The binder covers an exposed strand of its target, a DUF1652 domain-containing protein from Methylotenera, together with the largely hydrophobic face of a neighbouring helix.

Target sequence: MKTNKALENVTSNQASCLRILLSKNESGQIVFCENCNVAELELGAISVRIEAGTLPILKRLLADAVTRLALYEQEKAIFARESPLYPSMH

Starting binder, an 88-residue minibinder: NLKNPKSNQDIIDYIRELGEREIRRVMREVGPKSKLKITLEAYEDSKGDVRIRIDIFNPTERELILALALVAKVAAAAKEAMRRLRQN

Here is the predicted structure of the unmutated complex.
Amino acid sequence: MKTNKALENVTSNQASCLRILLSKNESGQIVFCENCNVAELELGAISVRIEAGTLPILKRLLADAVTRLALYEQEKAIFARESPLYPSMH
Amino acid sequence: NLKNPKSNQDIIDYIRELGEREIRRVMREVGPKSKLKITLEAYEDSKGDVRIRIDIFNPTERELILALALVAKVAAAAKEAMRRLRQN
Repeated sequence: MKTNKALENVTSNQASCLRILLSKNESGQIVFCENCNVAELELGAISVRIEAGTLPILKRLLADAVTRLALYEQEKAIFARESPLYPSMH
Repeated sequence: NLKNPKSNQDIIDYIRELGEREIRRVMREVGPKSKLKITLEAYEDSKGDVRIRIDIFNPTERELILALALVAKVAAAAKEAMRRLRQN
């Protein structure tokens, strides 16, 4: 029976914030603190803590930025091709 | 940027001052009715490494853009300061 584990719960102040790894790559990791409902973005020497509900907003912001950057890069490449009055000399 | 850091504490002091200034700038722009809260801590961990923690709570989508710009500025300043300390 798990009720006899009450002594472990009384002594488990160090377990008050369960950390769950959400993602990790070469640049950093994102850890969820269940007790606080916070996502911590660990990016080398810097960590950023946000509410877990902010993650979808951040995802949408980043996805939109990636799309717009791709369009900008494509448009810039077209202008570079058309830019000079004289193409490269032979 | 911090030109001549002599120690981790120089970097920490610089980042704290930069963070306070940038937080004030963001909070002024978003206005007094905003629920946005940004805090910054800079410290030396038990291994002797400089750590920076930035909390961003209750942002709108626009406010998140402003807060992330702050994070990027702090990150760039910290990276450069740490690089210069290693070279001194």

The binder's second strand pairs with the target's backbone from A45 to R49, while its second helix rests against the target's T54, I57, L58 and L61. All structures and binding effects here are model predictions, and experiments might show something different. Every change is made in the binder, and each mutant is compared with the baseline, the best design so far.

## Mutant 1

What does N58→G do in the loop after the binder's second strand?

Prediction: Binding is essentially unchanged, and the baseline stays. Glycine keeps the backbone hydrogen bond to the target's E51, so the asparagine side chain appears dispensable. Elsewhere, the binder's M82 loses its contact with target A45.

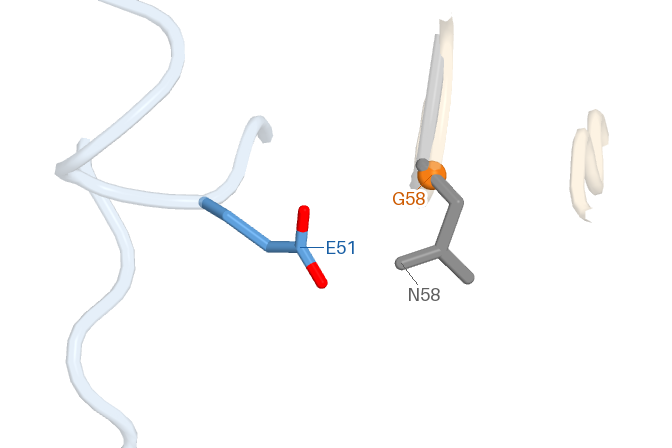
N58→G beside target E51, with the old side chain in gray, the new in orange and target residues in blue. Dashes in these pictures mark polar contacts in a single prediction; the description keeps to bonds found in a majority of the models.

## Mutant 2

What happens with R53→V in the strand and I65→P in the second helix?

Prediction: This is a better predicted binder and becomes the baseline. Valine still lies against the target's R49 but removes a positive charge beside it, plausibly easing repulsion. Proline keeps isoleucine's contact with target L61. Neither change is tested alone, so the credit cannot be assigned.

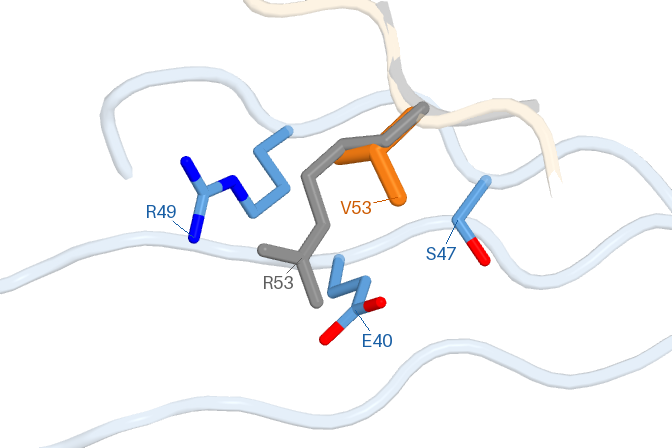
R53→V with target E40, S47 and R49.

## Mutant 3

How do E61→I in the loop and L68→I in the second helix fare?

Prediction: Binding is greatly reduced, and no reliable complex emerges. The binder's E61 lies against target I57 and forms a salt bridge with target R60, which isoleucine cannot make. The binder's L68 only grazes target L58 and L61. Either change could be responsible.

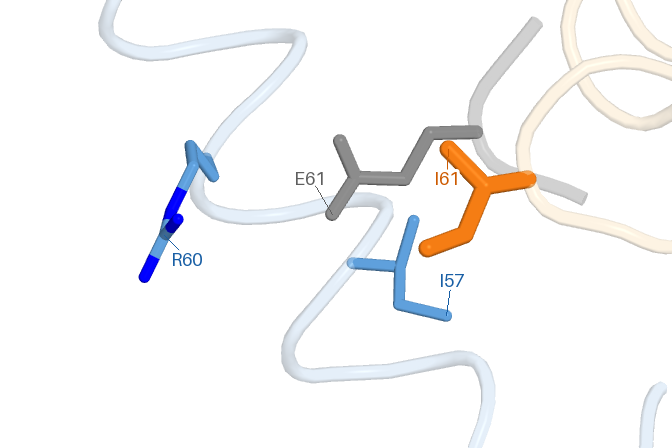
E61→I with target I57 and R60.

## Mutant 4

What follows from I56→Q in the strand and L64→R in the second helix?

Prediction: The mutant falls far behind, with its placement uncertain. In the baseline, I56 covers target V48, and L64 nestles among target T54, I57, L58 and L61. Polar or charged groups are probably costly to bury on these mostly nonpolar surfaces.

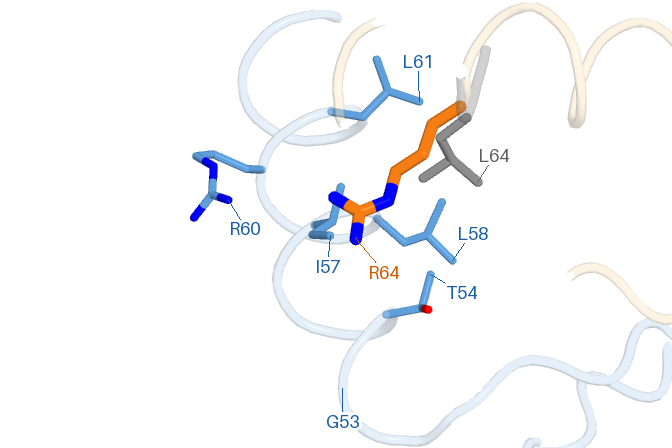
L64→R, laid onto the earlier design's pose, with target T54, I57, L58, R60 and L61.

## Mutant 5

What is the effect of I54→H and F57→G, both in the strand?

Prediction: This is a poorer predicted binder. Histidine keeps the backbone hydrogen bonds to target S47 and R49. Glycine gains one to target E51 but gives up the ring's packing on target V38, I50 and E51, a plausible source of the loss. Nearby contacts also shift, and the binder's P65 leaves target L61.

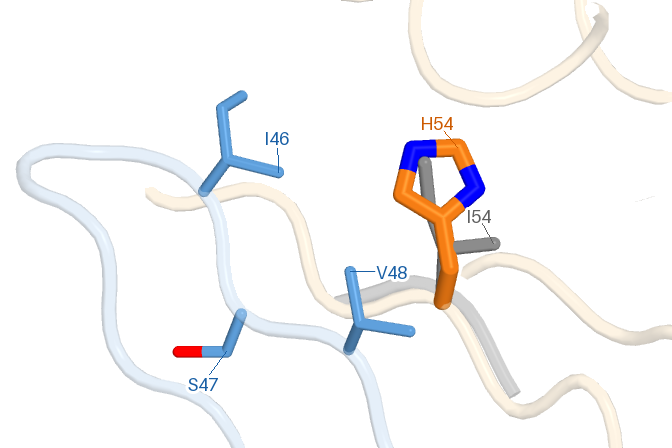
I54→H with target I46, S47 and V48.

## Mutant 6

What does M82→R do late in the second helix?

Prediction: The mutant is predicted to bind worse. Methionine only brushes the target's A45, and arginine makes no lasting contact. So small a difference in contacts does not readily explain the result.

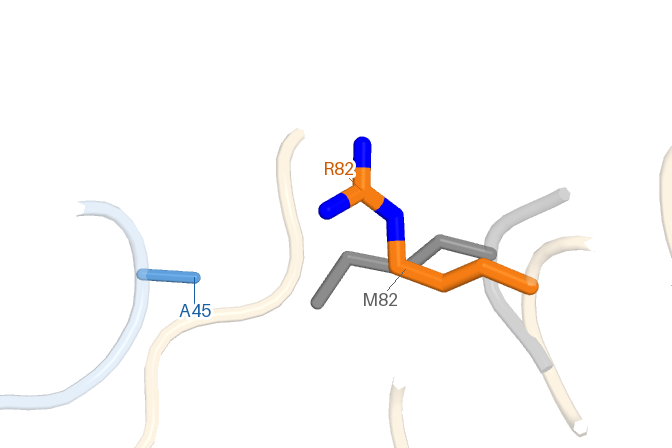
M82→R near target A45.

## Mutant 7

What comes of pairing R51→Y in the strand with L64→W in the helix?

Prediction: Binding is sharply reduced, with no dependable binding arrangement. Tyrosine replaces an arginine that hydrogen-bonds to the backbone of target G44. Tryptophan may be too bulky for leucine's place against the target helix, though the two effects cannot be separated.

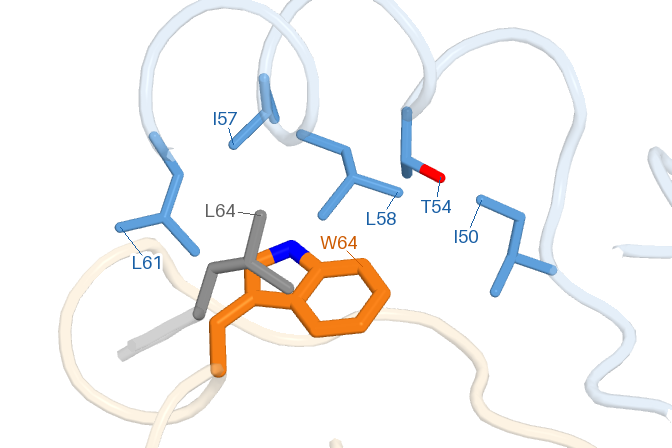
L64→W with target I50, T54, I57, L58 and L61.

## Mutant 8

How does I52→T affect the paired strand?

Prediction: The mutant comes out behind and cannot be placed with confidence. I52 makes backbone hydrogen bonds with target A45 and S47 and packs against target I46. Threonine is similarly branched but smaller and more polar, so it probably covers I46 less well.

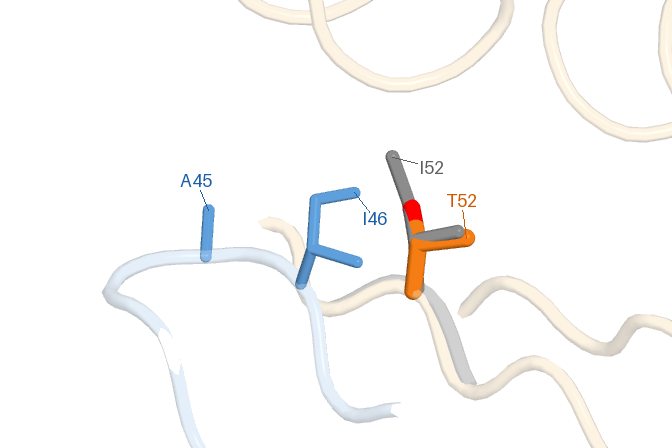
I52→T with target A45 and I46.

## Mutant 9

What if the strand carries both I52→L and I56→Q?

Prediction: This is a much poorer predicted binder, without a trustworthy pose. Leucine offers target I46 a nonpolar partner of a different shape, while glutamine replaces the hydrophobic partner of target V48. Both mutants containing I56→Q fare badly, which casts suspicion on it without clearing leucine.

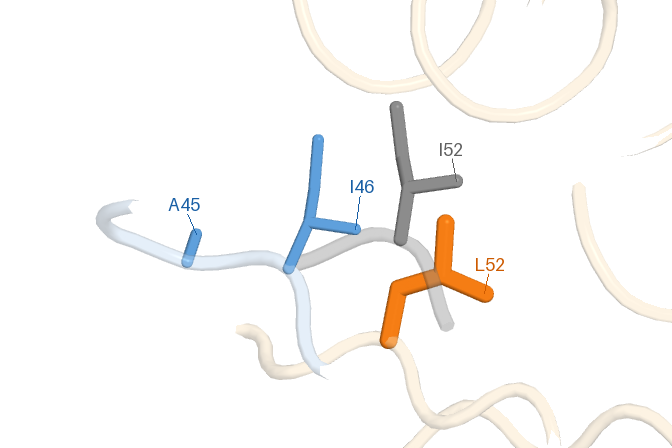
I52→L with target A45 and I46.

## Mutant 10

What does L64→T do by itself?

Prediction: Binding is reduced, and the complex becomes uncertain. Threonine probably cannot match leucine's reach across target T54, I57, L58 and L61. Together with the arginine and tryptophan mutants, this suggests a site suited to a medium-sized hydrophobic side chain.

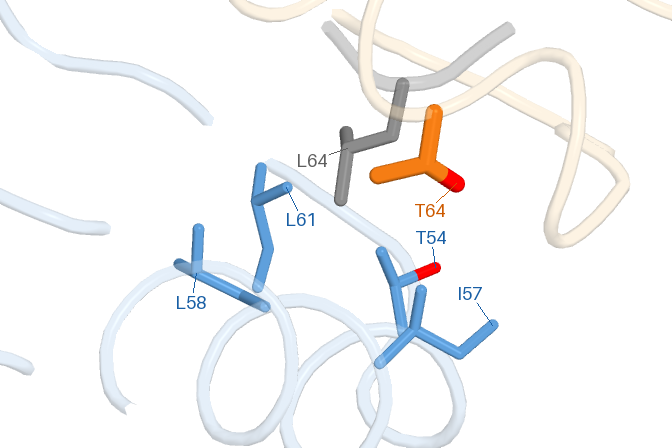
L64→T with target T54, I57, L58 and L61.

## Mutant 11

How does the binder respond to I52→K and N58→V?

Prediction: It is predicted to bind far worse, with no convincing docking position. Lysine puts a charge where isoleucine meets the target's nonpolar I46. Valine might also strain the loop backbone that bonds to target E51, so the blame may be shared.

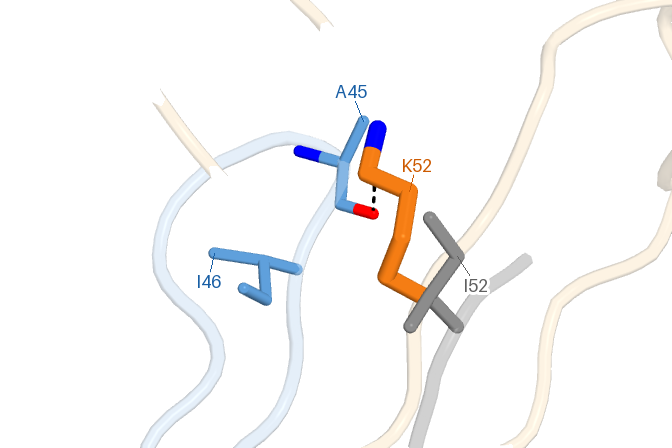
I52→K with target A45 and I46.

## Mutant 12

What happens when F57→K is the only change?

Prediction: The mutant comes out behind. Phenylalanine spans target V38, I50 and E51, whereas lysine hardly reaches E51 despite their opposite charges. The binder's I56 picks up a contact with target I50, but this apparently cannot replace the ring's broad packing.

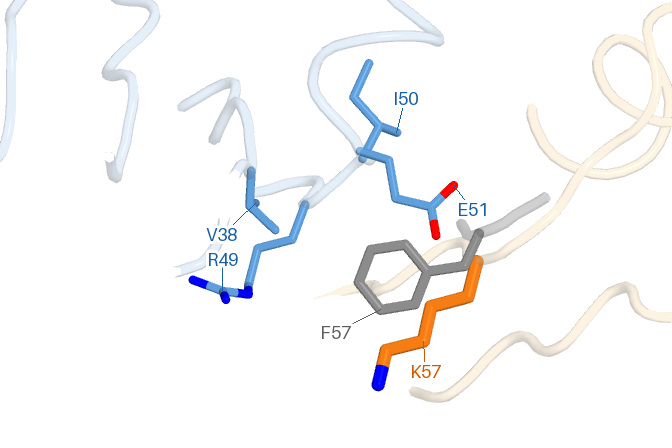
F57→K with target V38, R49, I50 and E51.

## Mutant 13

What results from E29→R in the first helix together with N58→G?

Prediction: Binding is improved, and both changes enter the baseline. Neither glutamate nor arginine at position 29 touches the target consistently, and G58 keeps the backbone bond to target E51. N58→G was neutral on the starting design, hinting at a role for E29→R, but the contacts do not explain the gain.

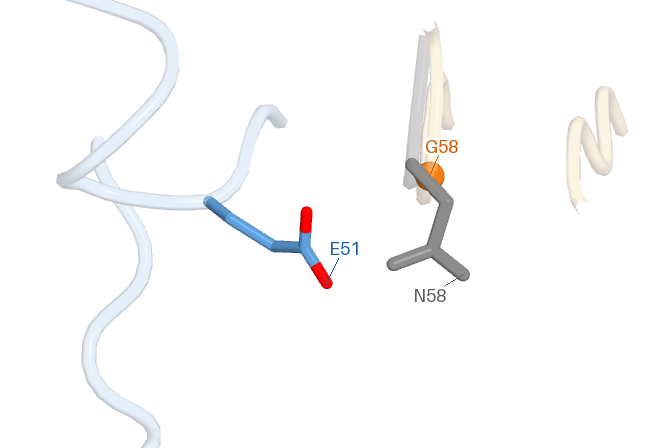
N58→G beside target E51.

## Mutant 14

Where do R51→L and D55→Y leave the binder?

Prediction: Far behind, and with no well-defined complex. Leucine's side chain cannot hydrogen-bond to the backbone of target G44, and tyrosine cannot replace aspartate's salt bridge with target R49. Losing either polar link could account for the drop.

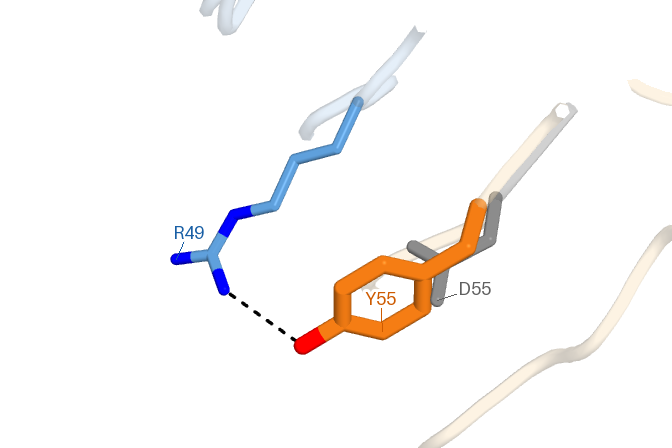
D55→Y beside target R49.

## Mutant 15

What does L68→W do in the second helix?

Prediction: This is a much better predicted binder and becomes the baseline. Where leucine only skims target L58 and L61, tryptophan packs against both and reaches target V48. Its large ring appears to fill spare hydrophobic space between the target's strand and helix.

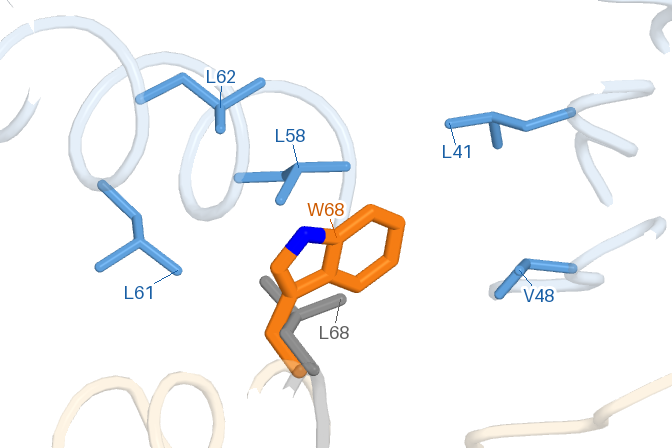
L68→W with target L41, V48, L58, L61 and L62.

## Mutant 16

How does I56→T fare in the strand?

Prediction: Binding is greatly reduced. The backbone pairing with target R49 survives, but the packing on target V48 disappears. The binder's W68 also trades target L61 for L41, and its F57 gains contact with target R49. As the glutamine mutants hinted, position 56 seems to need a hydrophobic side chain.

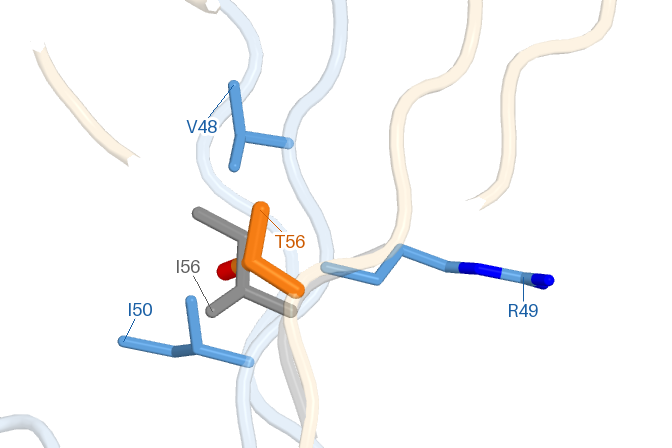
I56→T with target V48, R49 and I50.

## Mutant 17

What happens when V53→R and W68→L restore two starting residues?

Prediction: The mutant is predicted to bind much worse. Arginine again sits close to the like-charged target R49, while leucine loses target V48 and makes only glancing contact with target L58 and L61. Mutant 15 suggests that losing tryptophan explains much of the drop, and arginine's share is unknown.

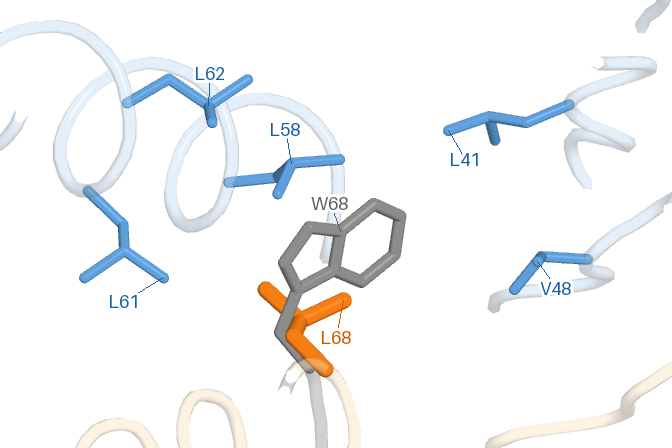
W68→L with target L41, V48, L58, L61 and L62.

## What the predictions favor

The best design is mutant 15, carrying E29→R, R53→V, N58→G, I65→P and L68→W. It is predicted to bind far better than the start, with a confidently modelled interface.

Final sequence: NLKNPKSNQDIIDYIRELGEREIRRVMRRVGPKSKLKITLEAYEDSKGDVRIVIDIFGPTERELPLAWALVAKVAAAAKEAMRRLRQN

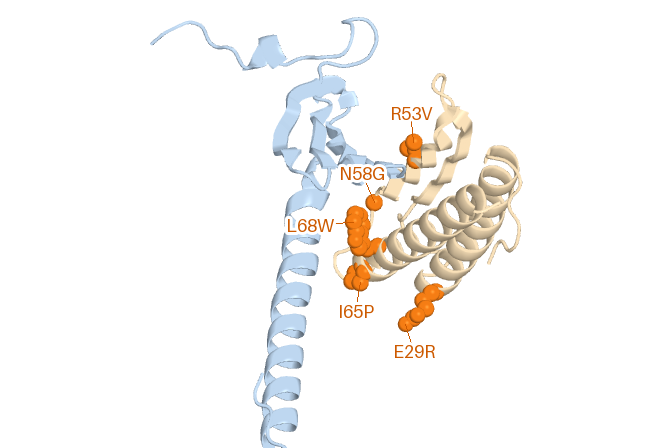
The final complex, with the target in pale blue, the binder in pale orange and side chains that differ from the start as orange spheres.

The predictions favor a strand paired with the target's A45, S47 and R49, supported by well-fitted hydrophobic side chains. These are isoleucine at binder positions 52 and 56 for target I46 and V48, and phenylalanine at 57 for target V38 and I50. On the binder's helix, position 64 suits leucine, while 68 benefits from tryptophan spanning target V48, L58 and L61.

The polar links are worth keeping, although they are only tested in paired changes: binder R51 to target G44, binder D55 to target R49, and binder E61 to target R60. A neutral residue at binder position 53 also seems preferable beside target R49.

The predictions argue against polar or charged side chains at binder positions 52, 56, 57 and 64, against arginine at 82, and possibly against extra bulk at 64.